# Designing a minibinder against a DUF5069 domain-containing protein

The target is a bacterial DUF5069 domain-containing protein, possibly a single domain of the full chain. The site is mostly helical, with a hydrophobic stretch flanked by charged side chains and loops.

Target sequence: MALDLKTQVPRSPFDTLEGYAWLPRLIDKARAFYAGTHGDYTPYPCPGDKKFLAYFGLDAQALGDLIKSGMSDAEIADYVKQTTKRTAAEAKAYRDELFLPASNLFMRFVLGLLIRQIVTKAKKERPSLNTSEIDSMAKALCIEEGHPIPLA

Starting design, a helical binder of 94 residues: DEQEDLFEAEMIEELIRRRARRNPRNRIFYKALLLILKAYKRFRSSSPDAIAALGAALVRLIARYRRQQRNGREFFFGEDEEEDLFEELEELAR

Structure prediction before any mutation:
């Protein structure tokens, strides 16, 4: 069943299905898009989805069609596992990279400005929130959406 | 690599666009950031000097934003200023 992303948030970037980080999030956003309930989230595939698809060698249309057809999370994860040439170790590496800052100093600077704004707003609403080491896009999304940040 | 760098830029742009929609008082600042990222994507392979110049433009934009905020004013960035910034970014990227 599709989420209503006008009032709900997709699963965390760090959540996995069979070791594939980002995949639960991709599925939530795609289901909402096909149901017309994605709000101001980008229609499938968003830039983060494209990065996932490229890393795992998956076709955006093919995966989208399976999601649109109503396949379960387990069936979609099985499709990814059977289709990708990436190993389990490489899937783990993809998740580990979600903890890392942006790849270059220019992007770190720009992202840092956005993170500062996100953290400032979040701490007004949740003063005890631990905001140390928020230095990656995935962590920033977690803070903005109210997801816990897992230990690396 | 170049494709990974592009994905990161586009993910940041997506976040900026969503924040602009949710924070209209800062929309003009976010629009200026998007222009800088557009120039980054266009000229990122040109030279380290082009990247450094884009960083300098970003620093100047931020300084202007902070100055206007300190004066209790909304961030203003008129059409002429937008054209001048874009032209400057184009010059920096050559």

All structures and outcomes here are computed rather than measured. Each round edits the current lead, initially the starting design. Edited residues are always the binder's, and their contact partners are the target's.

## Round 1: arginine 18 to serine, tyrosine 30 to arginine, leucine 58 to aspartate

Binder Arg18 rests on target Asp40 and Tyr41, Tyr30 touches Leu114 and hydrogen-bonds to Gln117, and Leu58 meets Phe109. Computed binding goes down sharply, and the edits are dropped. Ser18 and Arg30 make no lasting contact, while Asp58 lies against Phe106 and Phe109. Both the lost packing and a carboxylate among aromatic rings could be costly.

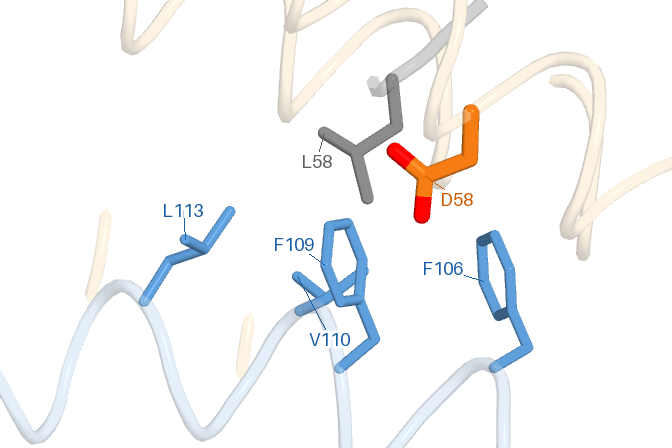
Leucine 58 to aspartate, with the old side chain gray, the new one orange, and target Phe106, Phe109, Val110 and Leu113 blue. Each close-up shows one of several predicted models, with close polar atoms joined by dashes; the text goes by what most predictions agree on, which may be fewer bonds.

## Round 2: leucine 37 to isoleucine, isoleucine 62 to phenylalanine

Binder Leu37 touches target Met107 and Val110, and Ile62 touches Phe109 and Leu113. The variant scores about level with the current lead, which stays. Ile37 keeps both partners, and Phe62 trades Phe109 for Arg116. This surface seems to tolerate different hydrophobic shapes.

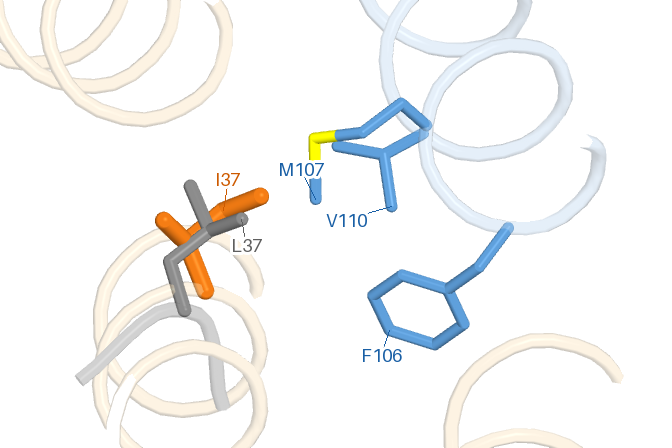
Leucine 37 to isoleucine, beside target Phe106, Met107 and Val110.

## Round 3: glutamate 8 to phenylalanine, tyrosine 30 to asparagine, tyrosine 40 to phenylalanine

Binder Glu8 touches target Ala102 and hydrogen-bonds to Ser103. Tyr30 contacts Leu114 and Gln117, and Tyr40 hydrogen-bonds to Asn104 while covering Phe106 and Met107. Predicted binding hardly moves, so nothing is kept. The bonds to Ser103 and Asn104 go, but Phe8 reaches Met107, Phe40 retains its packing, and Asn30 still bonds to Gln117. New nonpolar contact may offset the losses.

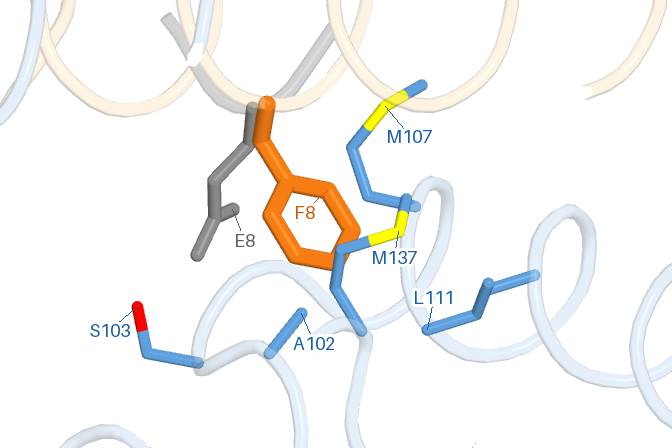
Glutamate 8 to phenylalanine, near target Ala102, Ser103 and Met107.

## Round 4: glutamate 10 to glutamine, leucine 58 to methionine

Binder Glu10 lies against target Pro47, and Leu58 against Phe109. The prediction is essentially a tie, leaving the current lead in place. Gln10 still touches Pro47, and Met58 spreads over Phe106, Phe109 and Val110. Methionine preserves the nonpolar character that aspartate removes, though its wider reach brings no evident gain.

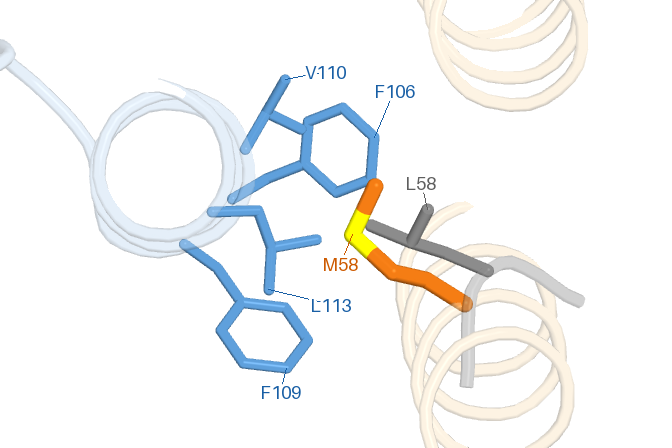
Leucine 58 to methionine, among target Phe106, Phe109, Val110 and Leu113.

## Round 5: phenylalanine 7 to glutamine, glutamate 14 to aspartate

Binder Phe7 spans target Lys50, Lys51 and Ala54, while Glu14 hydrogen-bonds to Thr42 and touches Pro47. Computed binding holds steady, and neither edit is adopted. Gln7 touches only Lys51, and the shorter Asp14 preserves the Thr42 bond and Pro47 contact. The ring at position 7 appears dispensable in this pairing.

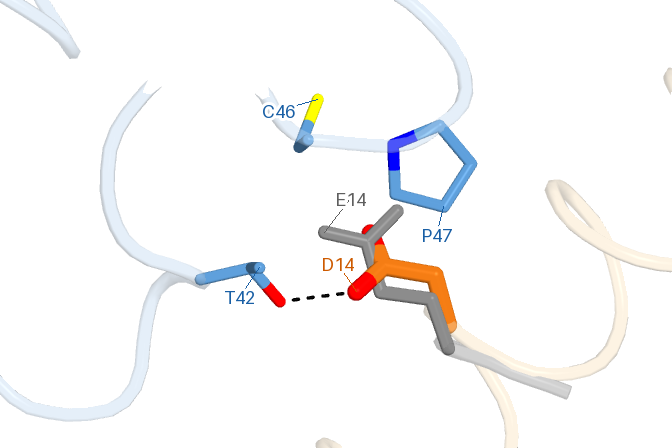
Glutamate 14 to aspartate, beside target Thr42, Cys46 and Pro47.

## Round 6: alanine 9 to leucine, leucine 15 to glutamine

Binder Ala9 only grazes target Met107, whereas Leu15 sits on Leu114 and Met137. The pair scores much like the current lead and is set aside. Leu9 remains peripheral, and Gln15 keeps both partners, perhaps because its methylene groups can stand in for part of leucine.

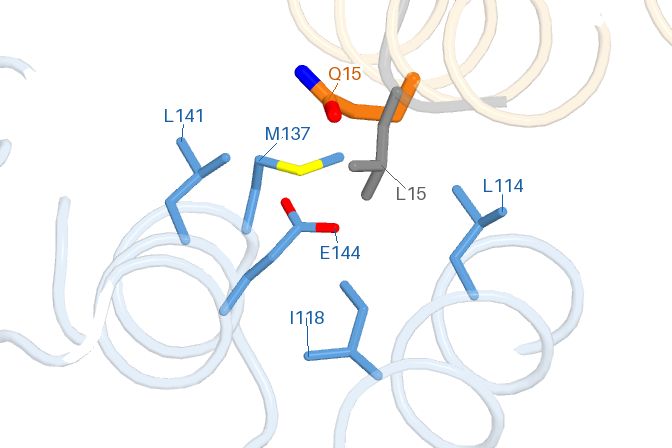
Leucine 15 to glutamine, near target Leu114, Ile118, Met137 and Leu141.

## Round 7: arginine 18 to histidine, arginine 21 to phenylalanine

Binder Arg18 touches target Asp40 and Tyr41, close to the like charge of Arg25. Arg21 leans on Asp40 and hydrogen-bonds to its backbone. Predicted binding is little changed, and the current lead stands. His18 now bonds to that backbone and touches Tyr41, while Phe21 rests on Asp40. One hydrogen bond may simply replace the other.

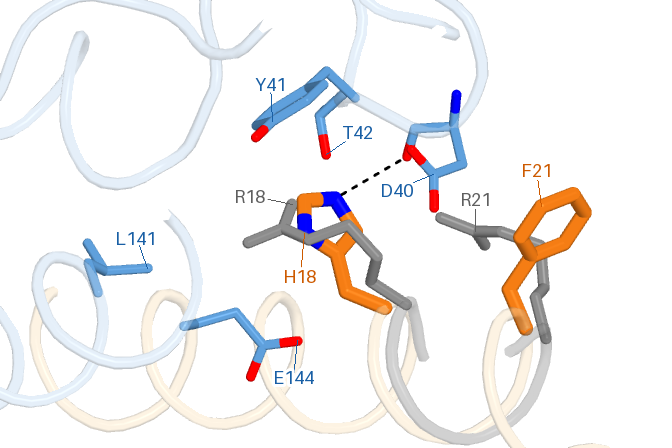
Arginine 18 to histidine and arginine 21 to phenylalanine, near target Asp40, Tyr41 and Thr42.

## Round 8: methionine 11 to glutamate, isoleucine 16 to alanine

Binder Met11 nestles among target Trp22, Pro47, Gly48 and Met137, and Ile16 touches Leu114. This design comes out ahead in the prediction and becomes the current lead. Glu11 keeps those partners except Trp22, and Ala16 has no stable contact.

Elsewhere, binder Leu15 reaches target Leu141, Arg22 forms a salt bridge with Glu144, and Asn23 hydrogen-bonds to Lys121. The first helix may settle differently, but these same contacts appear in round 4 without benefit, so they do not fully explain the gain.

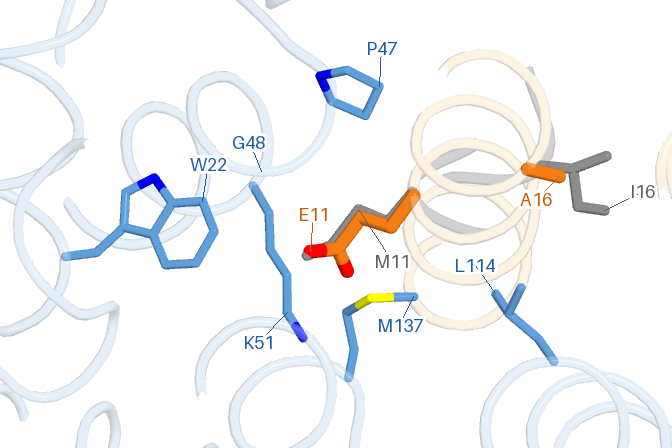
Methionine 11 to glutamate and isoleucine 16 to alanine, with target Trp22, Pro47, Gly48, Leu114 and Met137.

## Round 9: isoleucine 12 to valine, asparagine 26 to histidine, phenylalanine 76 to asparagine

Binder Ile12 now touches target Val110, Leu111 and Met137. Of the two loop residues, Asn26 brushes Gln117 and Phe76 has no regular partner. Together the edits are predicted to boost binding, and all three join the current lead. Val12 touches Met107 instead, His26 stays marginal, and Asn76 remains off the interface. The contacts offer no clear explanation, and no single edit can be credited.

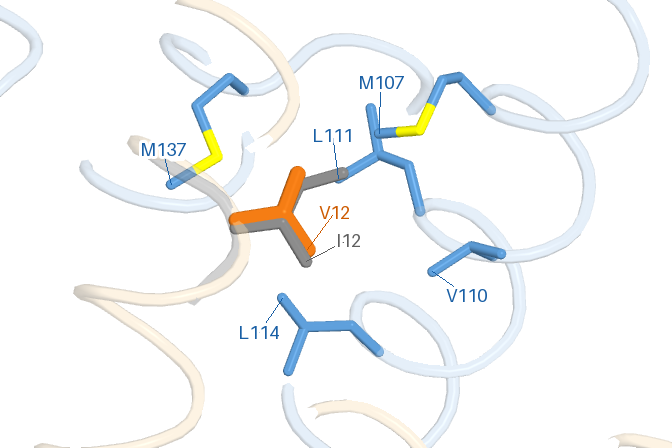
Isoleucine 12 to valine, among target Met107, Val110, Leu111 and Met137.

## Round 10: arginine 19 to leucine, phenylalanine 77 to tyrosine, glutamate 88 to arginine

Binder Arg19 lies on target Ile118 and forms a salt bridge with Glu144, while Phe77 and Glu88 make no sustained contact. The variant scores below the current lead and is discarded. Leu19 touches Leu114 and Ile118 but cannot pair with Glu144, and binder Asn23 loses target Lys121. These polar losses may matter, although the other two edits, still without partners, could contribute.

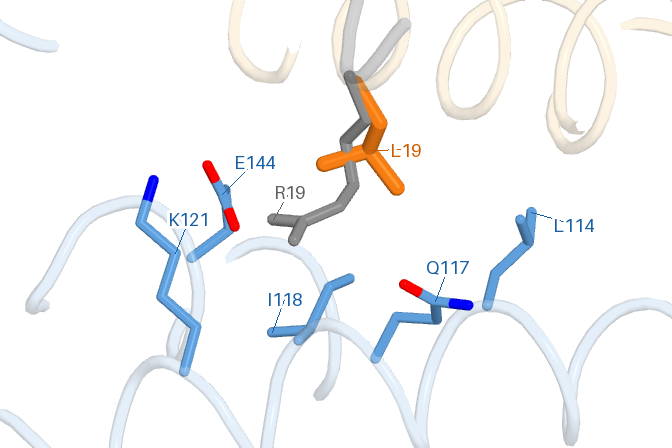
Arginine 19 to leucine, near target Leu114, Ile118, Lys121 and Glu144.

## Round 11: phenylalanine 77 to tyrosine, glutamate 88 to arginine, leucine 89 to phenylalanine

None of these binder residues consistently touches the target. The combination is predicted to diminish binding and is not kept. The replacements also stay off the interface, so an effect on the binder's own fold is possible. Since two of these edits recur from round 10, that decline cannot be pinned on Leu19.

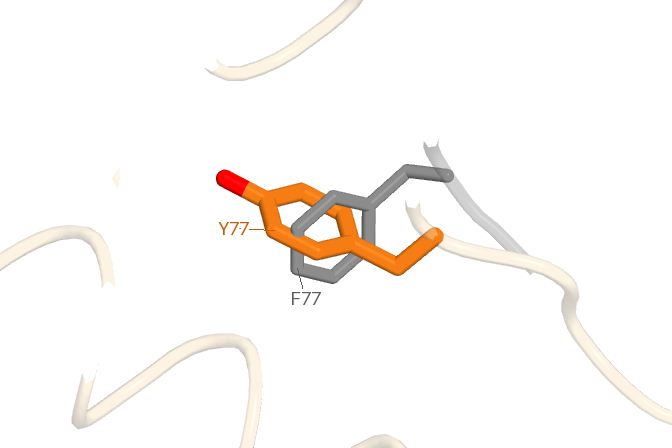
Phenylalanine 77 to tyrosine, with no target residue close enough to draw.

## Round 12: glutamate 8 to glutamine, leucine 89 to phenylalanine

In the current lead, binder Glu8 touches target Ala102 and Met107, and Leu89 has no partner. Computed binding goes down, and both edits are dropped. Gln8 retains only Ala102. Losing Met107 might hurt, but Phe89, again off the interface, also features in the previous decline and may share responsibility.

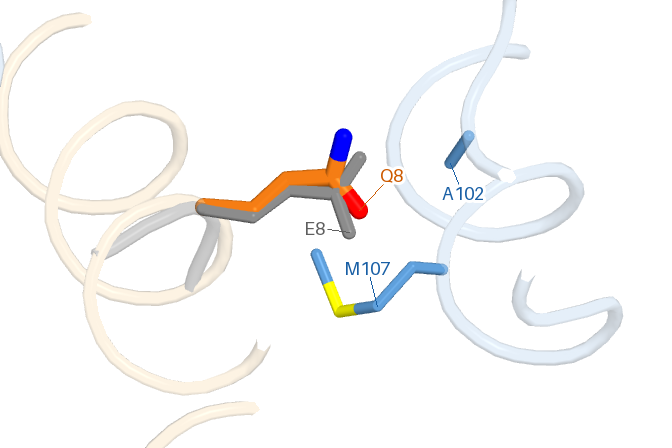
Glutamate 8 to glutamine, beside target Ala102 and Met107.

## Round 13: phenylalanine 7 to glutamate, isoleucine 51 to lysine, alanine 53 to glutamate

Binder Phe7 covers target Lys50, Lys51 and Ala54, Ile51 touches Phe106, and Ala53 has no steady partner. The design comes out far behind in the prediction and is abandoned. Glu7 scarcely reaches target Lys51, and binder Lys51 and Glu53 make no stable contact. A new salt bridge from binder Glu11 to target Lys51 does not compensate. Since glutamine is tolerated at position 7, the added charges or lost Phe106 packing seem likelier causes than ring removal alone.

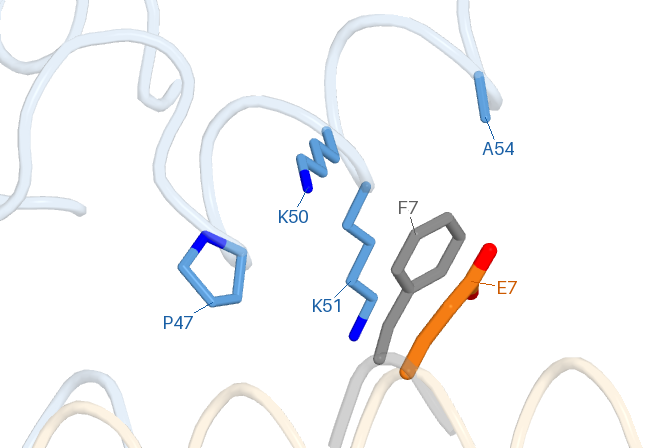
Phenylalanine 7 to glutamate, near target Lys50, Lys51 and Ala54.

## Round 14: asparagine 23 to aspartate, phenylalanine 29 to methionine

Binder Asn23 hydrogen-bonds to target Lys121, and Phe29 lies across Leu113, Leu114 and Gln117. In the prediction this pair comes out behind, so the current lead remains. Asp23 does not pair with Lys121 despite its opposite charge, and only skims Gln117. Met29 loses both leucines, suggesting that a broad ring covers them better.

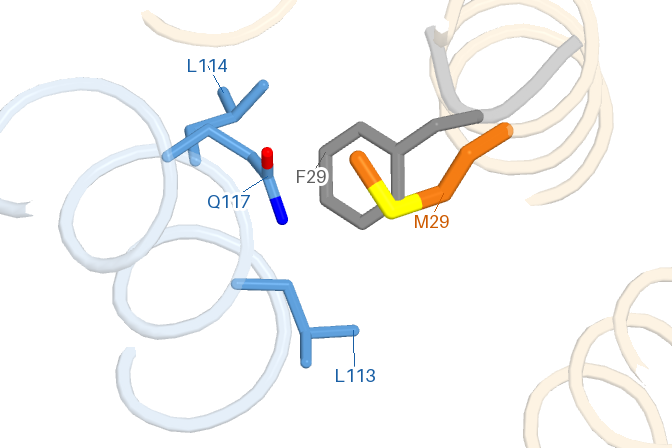
Phenylalanine 29 to methionine, beside target Leu113, Leu114 and Gln117.

## Round 15: glutamate 14 to histidine, arginine 18 to asparagine, arginine 19 to tyrosine

Binder Glu14 hydrogen-bonds to target Thr42 and touches Cys46 and Pro47. Arg18 rests on Asp40 and Tyr41, and Arg19 engages Ile118 and Glu144. The variant scores far below the current lead and is rejected. His14 keeps the Thr42 bond, Asn18 loses Tyr41 and hardly meets Asp40, and Tyr19 gives up Glu144 for the Gln117 backbone. Binder Arg22 also loses its salt bridge to target Asp40. Weakening this polar network probably contributes.

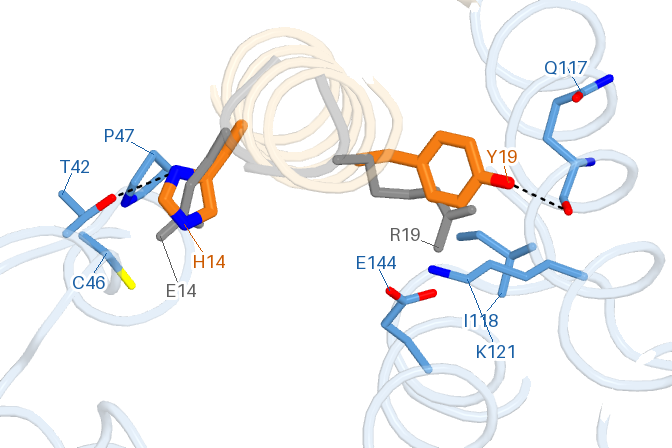
Arginine 19 to tyrosine and glutamate 14 to histidine, with target Thr42, Pro47, Gln117, Ile118 and Glu144.

## The final design

The best design overall comes from round 9 and scores above the start, with a confidently predicted interface. It carries methionine 11 to glutamate, isoleucine 12 to valine, isoleucine 16 to alanine, asparagine 26 to histidine and phenylalanine 76 to asparagine.

Final sequence: DEQEDLFEAEEVEELARRRARRNPRHRIFYKALLLILKAYKRFRSSSPDAIAALGAALVRLIARYRRQQRNGREFNFGEDEEEDLFEELEELAR

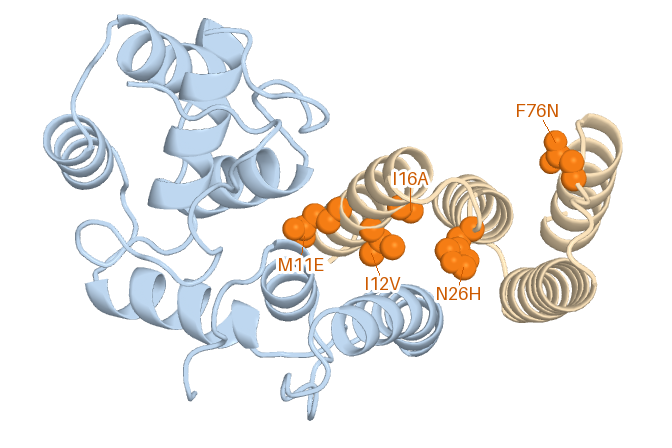
The final complex, with the target pale blue, the binder pale orange and the side chains that differ from the start as orange spheres.

## What this target wants from a binder

The predictions favor hydrophobic cover over the target's stretch from Phe106 to Leu114, supplied chiefly by binder Phe29, Leu33, Ile36, Leu37, Tyr40, Ile51, Leu54 and Leu58, with Leu15 extending toward Met137 and Leu141. Nonpolar swaps at 37, 58 and 62 are tolerated. Glutamate at 11 and smaller side chains at 12 and 16 are favored within the combinations tried.

Around that patch, the predictions favor a hydrogen-bonding residue at binder position 14 for target Thr42, arginine or histidine at 18 against Tyr41, arginines at 19 and 22 for Glu144 and Asp40, and asparagine at 23 for Lys121.

Because the edits come in groups, the cautions are inferences. Avoid charges at binder positions 51 and 58, short polar residues at 18, and loss of the ring at 29, and do not assume that positions off the interface, such as 77, 88 and 89, are free to change.